Interviewer: What surface does this binder cover?

Designer: It lies across strands of the molybdopterin synthase sulfur carrier subunit from candidate phyla bacteria. The site is a hydrophobic patch bordered by an acidic loop, a helix bearing an arginine, and the C-terminal tail.

Interviewer: The target sequence is: MRVKVVFYGGLQRDVGVKEQGFQFAEDSLTVKEIGEKLIERYPALRSKMQSVVYAVGDEIVDGGHLVRDGDEIGLLPPVSGG

The starting 80-residue minibinder is: QDEAEEHKKFVKKNKKKKKIKKKDIKKAIKIAKYFYEHSDGDDAEFIKDILEALEEEEKDGYLKDKSDIKALYLYLQAIQ

Folding the sequences together gives this model.
């Protein structure tokens, strides 16, 4: 499958790009599994990924959310909102 | 709390527009400033990046990247 990953906030600086396309051999993966693959590609993310908030499209999702071909995944730095 | 819901509605409406008016960019900046002033730590870094991008786009007179409005929307969802 092919997906687009968007890095928000300080994650953009950690990775060096605002967004990046990825092609995975799997037909689907959970957002948590994609996070693990992103750490392999961008080791600088390792310290932050335990606290990252995931989005698919316009919605915040949990780590078990299934990602499919053509999805846009957002990685948000941790927020401690009210 | 009612202000947060109003801000979320405004941002949700504008993330889908093909063209955003200068007045709506100014309103997005006002929203981002409000949350920046009430934030700290990692939370402040995210909202600050959004605010700076919107201010640059207001200076240029148009929205270069509609994803900055989407970023504000995601931030407002994440802080609930």

How do they meet?

Designer: Every structure and outcome here is computed rather than measured. The binder mainly uses helices 3 and 4, with its F46 and L74 resting on target Y8 and L76 and salt bridges around the edge.

Interviewer: How does the F46M variant bind compared with the start?

Designer: More weakly, in the prediction, so the start stays. On helix 3, phenylalanine covers target Y8, L76 and P77, while methionine reaches only Y8 and L76. Binder L74 also loses target L76. The flexible chain may cover this patch less well than the ring in this setting.

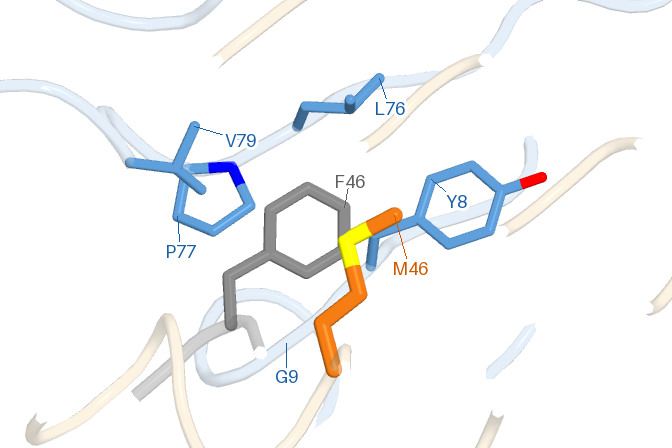
F46M near target Y8, L76 and P77, with the old side chain gray, the new one orange and target residues blue. Here and below, any dashes link polar atoms that lie close in one sampled model; the text follows the consensus of the predictions, so the two can differ.

Interviewer: Does F46M together with N14L outperform the start?

Designer: It is predicted to, and both mutations carry forward. Methionine now reaches target P77 too, and binder E45 gains a hydrogen bond to the backbone of target G10. Only N14L separates this variant from the previous one, yet that helix 1 position has no steady target contact. Leucine may help indirectly by stabilizing the helix.

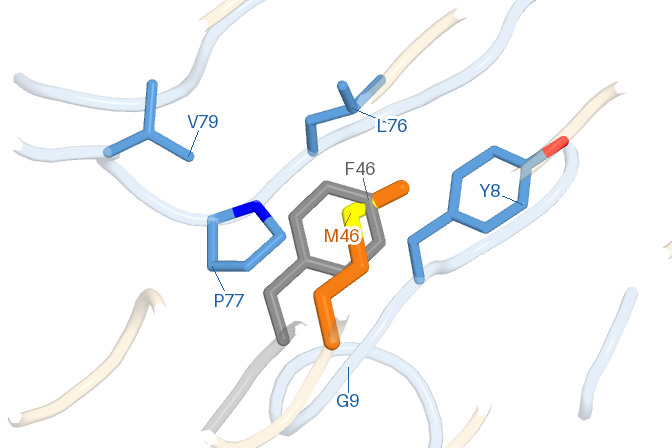
F46M in the double variant, near target Y8, L76 and P77.

Interviewer: What do H7A and K70R do to affinity?

Designer: They raise predicted affinity, and both are kept. On helix 4, lysine pairs with target E72, whereas arginine bridges both D58 and E72, as its broad charged group allows. Binder position 7, on helix 1, is off the interface, but I cannot separate the two effects.

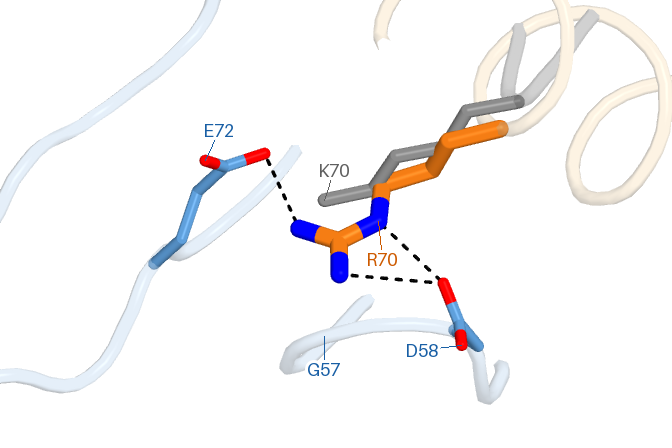
K70R beside target G57, D58 and E72.

Interviewer: Do E45Q and L74V weaken the interaction?

Designer: Yes, greatly in the model, so neither is kept. The smaller valine on helix 4 loses target Y8, A55 and E59, keeping D58 and gaining L76. Glutamine on helix 3 trades the hydrogen bond to target G10 for contact with G9, and binder R70 loses its bridge to target D58. Thinner central packing is a plausible cause, though either mutation could contribute.

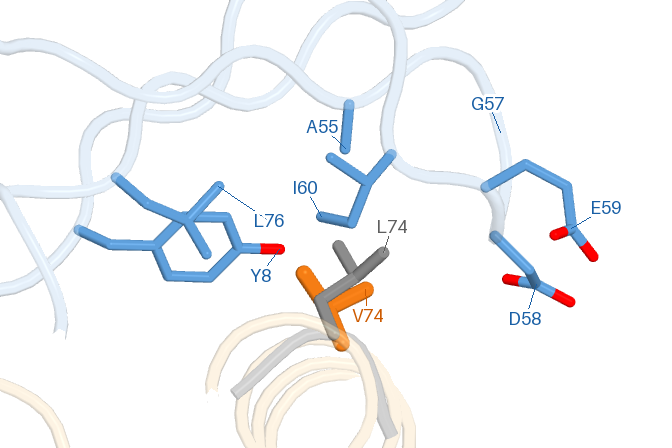
L74V among target Y8, A55, D58, E59 and L76.

Interviewer: How does K15L compare with the best design so far?

Designer: It is predicted to bind more tightly, and it is adopted. The lysine on helix 1 forms a salt bridge with target D58, while leucine only grazes that residue. Binder R70 also loses contact with target G57. These losses do not explain the gain.

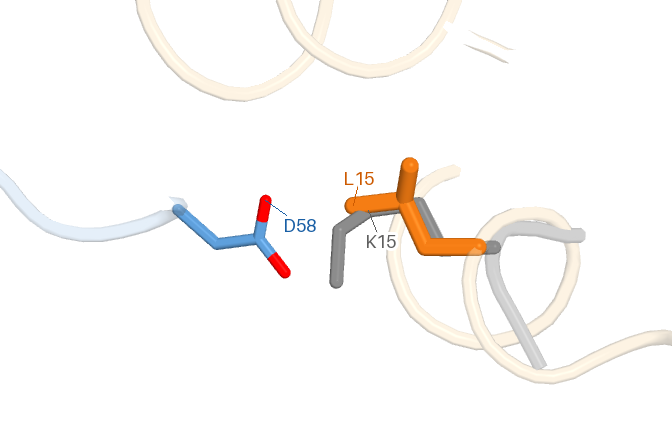
K15L beside target D58.

Interviewer: Is it fair to say E5Q outperforms that design?

Designer: No, predicted binding is on par, so the binder keeps E5. Neither side chain at this helix 1 position makes steady contact with the target, which may be why removing the charge matters little.

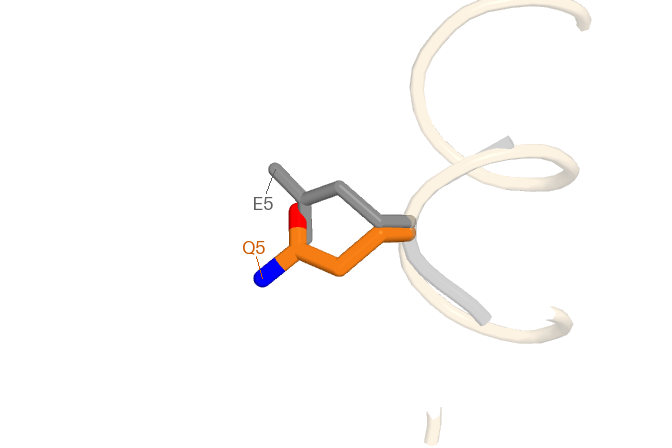
E5Q, with no target residue close enough to be drawn.

Interviewer: What happens to affinity with L15R, D43I, M46Q and R70E?

Designer: Predicted affinity falls sharply, and the set is dropped. The variant has no reliable placement, so I can reason only from the old contacts. R70E puts an acid where arginine pairs with target D58 and E72, and M46Q brings a polar group to target Y8 and L76. Both look unfavorable, but the other mutations may share the blame.

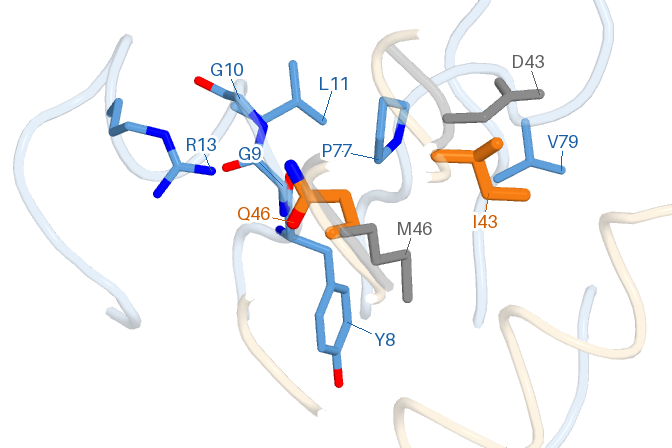
M46Q and D43I, laid onto the earlier design's pose, near target Y8, P77 and V79.

Interviewer: Do E37P, S39V, D43E and L63V weaken the interaction?

Designer: No, the modelled interaction tightens, making this the best design so far. On helix 3, E43 keeps aspartate's contacts with target V79 and the S80 backbone, and adds hydrogen bonds to the S80 side chain and G81 backbone. The binder's loop residue V39 and helix 2 residue F35 now touch target G81. Binder positions 37 and 63 make no steady target contact.

A better grip on the tail may outweigh binder M46 losing target P77 and binder D42 nearing the like charge of target D14. No single mutation can take the credit.

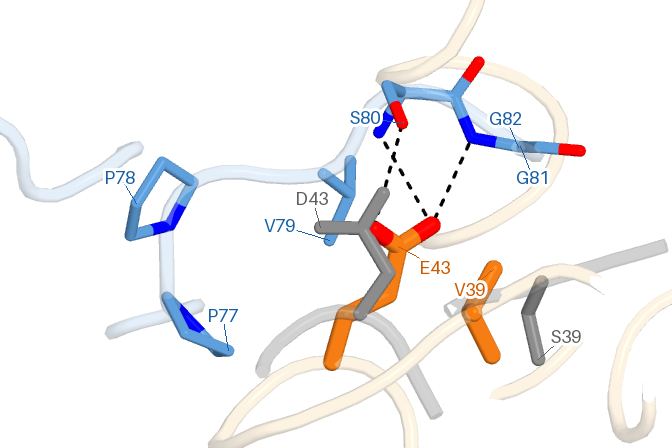
D43E and S39V along the target's tail, including V79, S80 and G81.

Interviewer: How does a variant with L15T, E45A, R70F and Y73A bind by comparison?

Designer: Far more weakly, the prediction says, so it is set aside. E45A removes a salt bridge to target R13, and R70F removes those to target D58 and E72. Binder positions 15 and 73 both lose touch with target D58. A new bridge from binder K12 to target E59 apparently cannot make up for losses on both edges of the site.

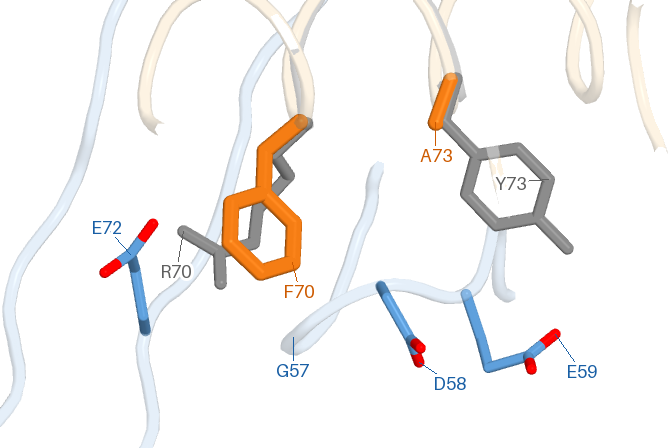
R70F and Y73A near target D58, E59 and E72.

Interviewer: Do E45D and I79V outperform the best design so far?

Designer: No, they are predicted to underperform and are not kept. Aspartate still pairs with target R13 but loses G10. Valine on helix 4 keeps target V79 and G81 but loses S80. Each mutation preserves the chemistry and shortens the side chain, suggesting that reach matters at one position or both.

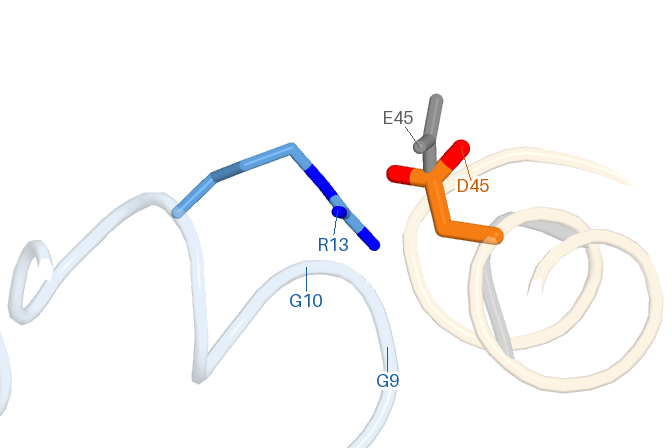
E45D beside target G9, G10 and R13.

Interviewer: What do L15Y and E45P do to affinity?

Designer: They greatly reduce computed affinity, and both are discarded. Tyrosine lies against target D58, but proline loses target R13 and G10, retaining only G9. Binder F35 and V39 also leave target G81. Proline has neither a charge nor a backbone NH, so it may disturb helix 3 as well as break the salt bridge, though tyrosine could be costly too.

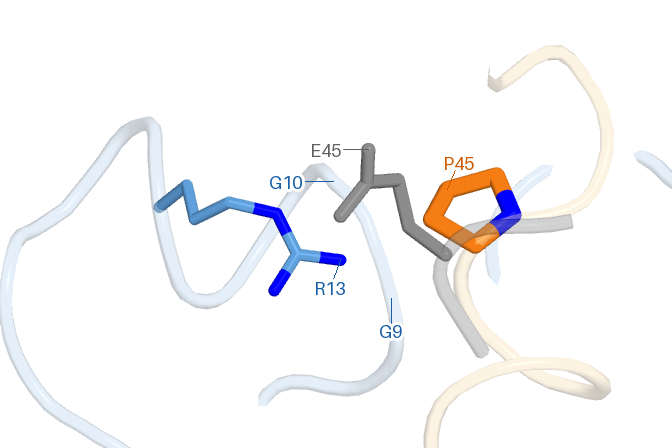
E45P beside target G9, G10 and R13.

Interviewer: Do F35L, L74E, Q77N and A78F weaken the interaction?

Designer: Yes, severely in the prediction, and none is kept. No trustworthy bound arrangement emerges. Beforehand, binder L74 sits against target Y8, A55, D58, E59 and I60, so glutamate would face both hydrophobic and acidic neighbors. Asparagine might miss glutamine's hydrogen bond to the target D58 backbone, and phenylalanine might crowd target I60. These remain inferences.

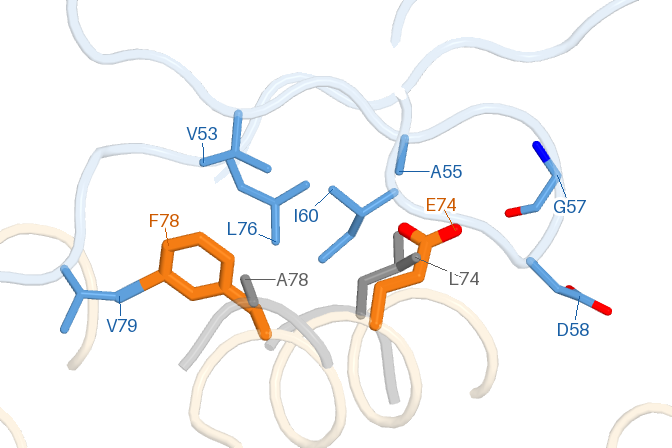
L74E and A78F near target A55, D58, I60 and L76.

Interviewer: How does the variant with Q1L, K8I, M46F and Y75H compare?

Designer: It is expected to bind much more weakly, so the best design so far stands. Phenylalanine adds target G9 and P77 to methionine's contacts. However, histidine on helix 4 loses tyrosine's packing against target V79, and binder F35 and V39 lose target G81. Binder positions 1 and 8 stay off the interface. A looser hold on the tail may outweigh the added central contact.

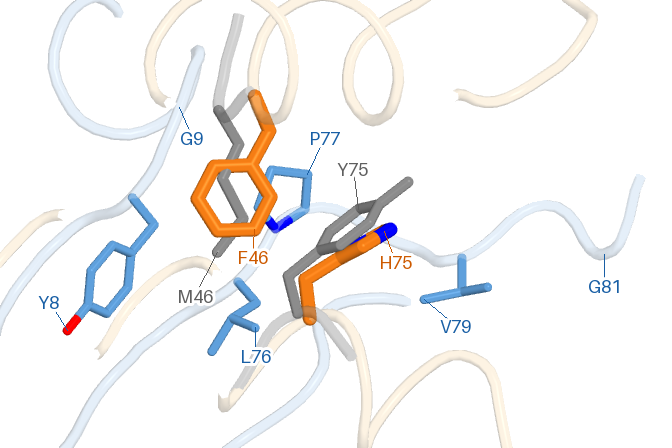
M46F and Y75H near target Y8, L76, P77 and V79.

Interviewer: Would E43Y, E45H, Y73Q and A78E outperform the best design so far?

Designer: No, they underperform by a wide predicted margin and are dropped. The model cannot place this variant with confidence. The mutations replace the glutamates that hold the target's tail and R13, remove the ring against target D58, and put a charge beside target I60. Any of these could matter.

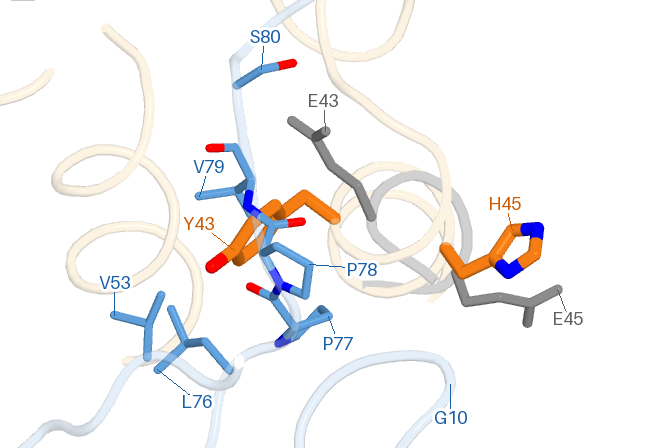
E43Y and E45H, laid onto the earlier design's pose, near target G10, V79 and S80.

Interviewer: What is the effect of E43F, E45Y, R70S and I79R on affinity?

Designer: They reduce predicted affinity, so none carries forward. Phenylalanine lies on target P77 and V79 without glutamate's hydrogen bonds, and tyrosine touches target R13 without a salt bridge. Serine offers a hydrogen bond to target D58 in place of arginine's bridges, while binder R79 only brushes target V79. The new contacts seem to replace the old ones only partly.

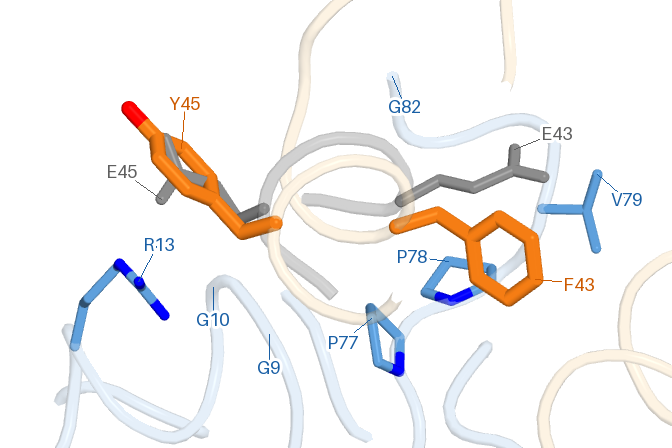
E43F and E45Y near target G9, R13, P77 and V79.

Interviewer: Do M46E and Q77H weaken the interaction?

Designer: Yes, the predicted loss is large, and both are rejected. The variant's position on the target is uncertain. Glutamate would bring a charge to where methionine meets target Y8 and L76, and burying a charge is usually costly. Histidine on helix 4 may also disrupt glutamine's contacts with the target's D58 backbone and I60.

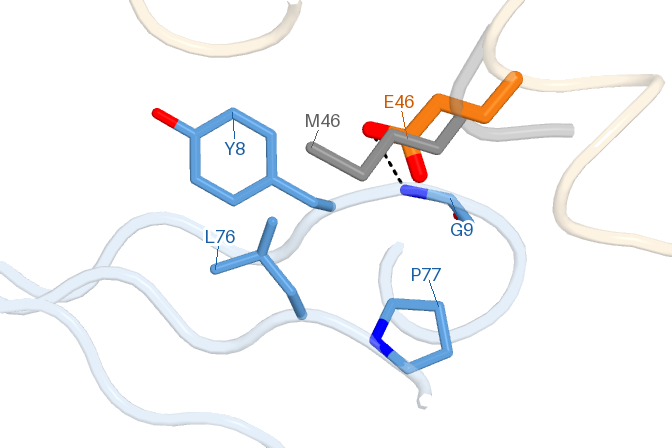
M46E near target Y8, G9, L76 and P77.

Interviewer: How does L15F alone bind compared with the best design so far?

Designer: More weakly in the model, so leucine stays. Both side chains only skim target D58, and the contacts offer no explanation. The ring may fit less well within the binder itself.

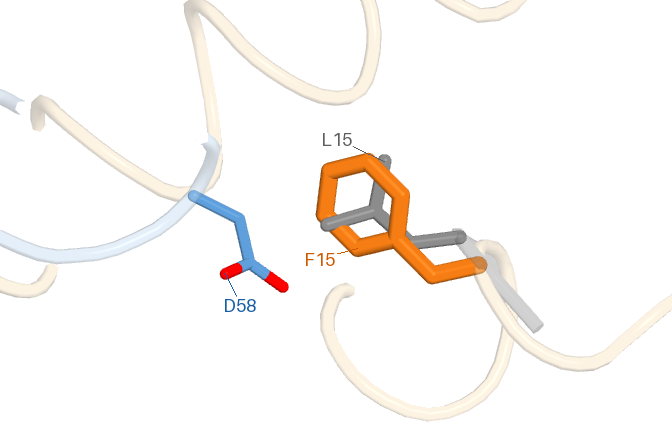
L15F beside target D58.

Interviewer: Does L15N outperform the leucine version?

Designer: No, it is predicted to fall far short, and leucine stays again. Asparagine gains a hydrogen bond to target D58, but binder F35, V39 and E43 all lose their contacts with target G81. Asparagine favors helices less than leucine does, so it may unsettle the binder and shift its hold on the tail.

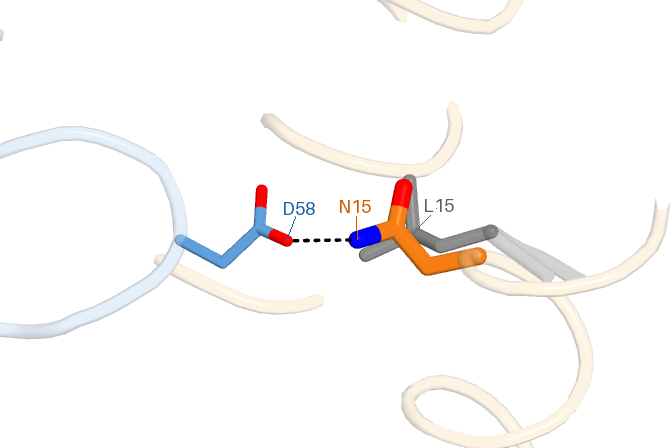
L15N beside target D58.

Interviewer: Which design is best overall?

Designer: The one carrying H7A, N14L, K15L, E37P, S39V, D43E, F46M, L63V and K70R. It is predicted to bind far better than the start, with a confidently modelled interface. Its sequence is: QDEAEEAKKFVKKLLKKKKIKKKDIKKAIKIAKYFYPHVDGDEAEMIKDILEALEEEEKDGYVKDKSDIRALYLYLQAIQ

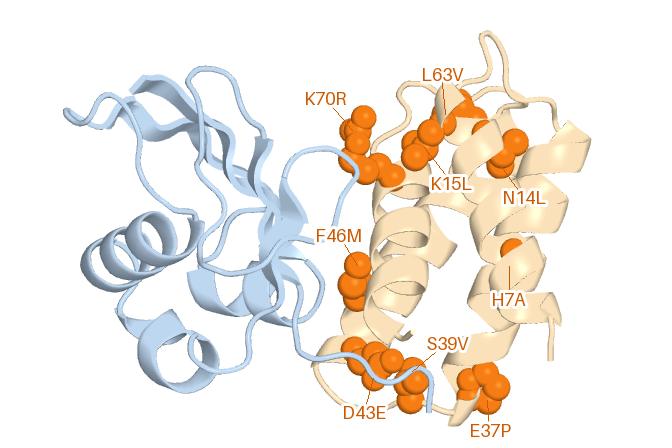
The final complex, with the target pale blue, the binder pale orange and side chains that differ from the start as orange spheres.

Interviewer: What does this target want from a binder?

Designer: The predictions favor a hydrophobic center, with binder M46 on target Y8 and L76, L74 on target Y8, A55 and I60, and Y75 and I79 on target V79. Methionine is favored only in company with N14L. At the edges, they favor glutamate at binder position 45 facing target R13, arginine at 70 facing target D58 and E72, and glutamine at 77 bonding to the target D58 backbone. The target's tail is best held by hydrogen bonds from binder E43 and packing from binder F35 and V39. Leucine is favored at binder positions 14 and 15, despite little or no target contact.

The predictions argue against charge in the hydrophobic center, shorter side chains at binder positions 45, 74 and 79, and giving up the salt bridges from binder positions 45 and 70 or the hold on the tail. Most of that evidence comes from combined mutations, so it supports the overall pattern more firmly than any one residue.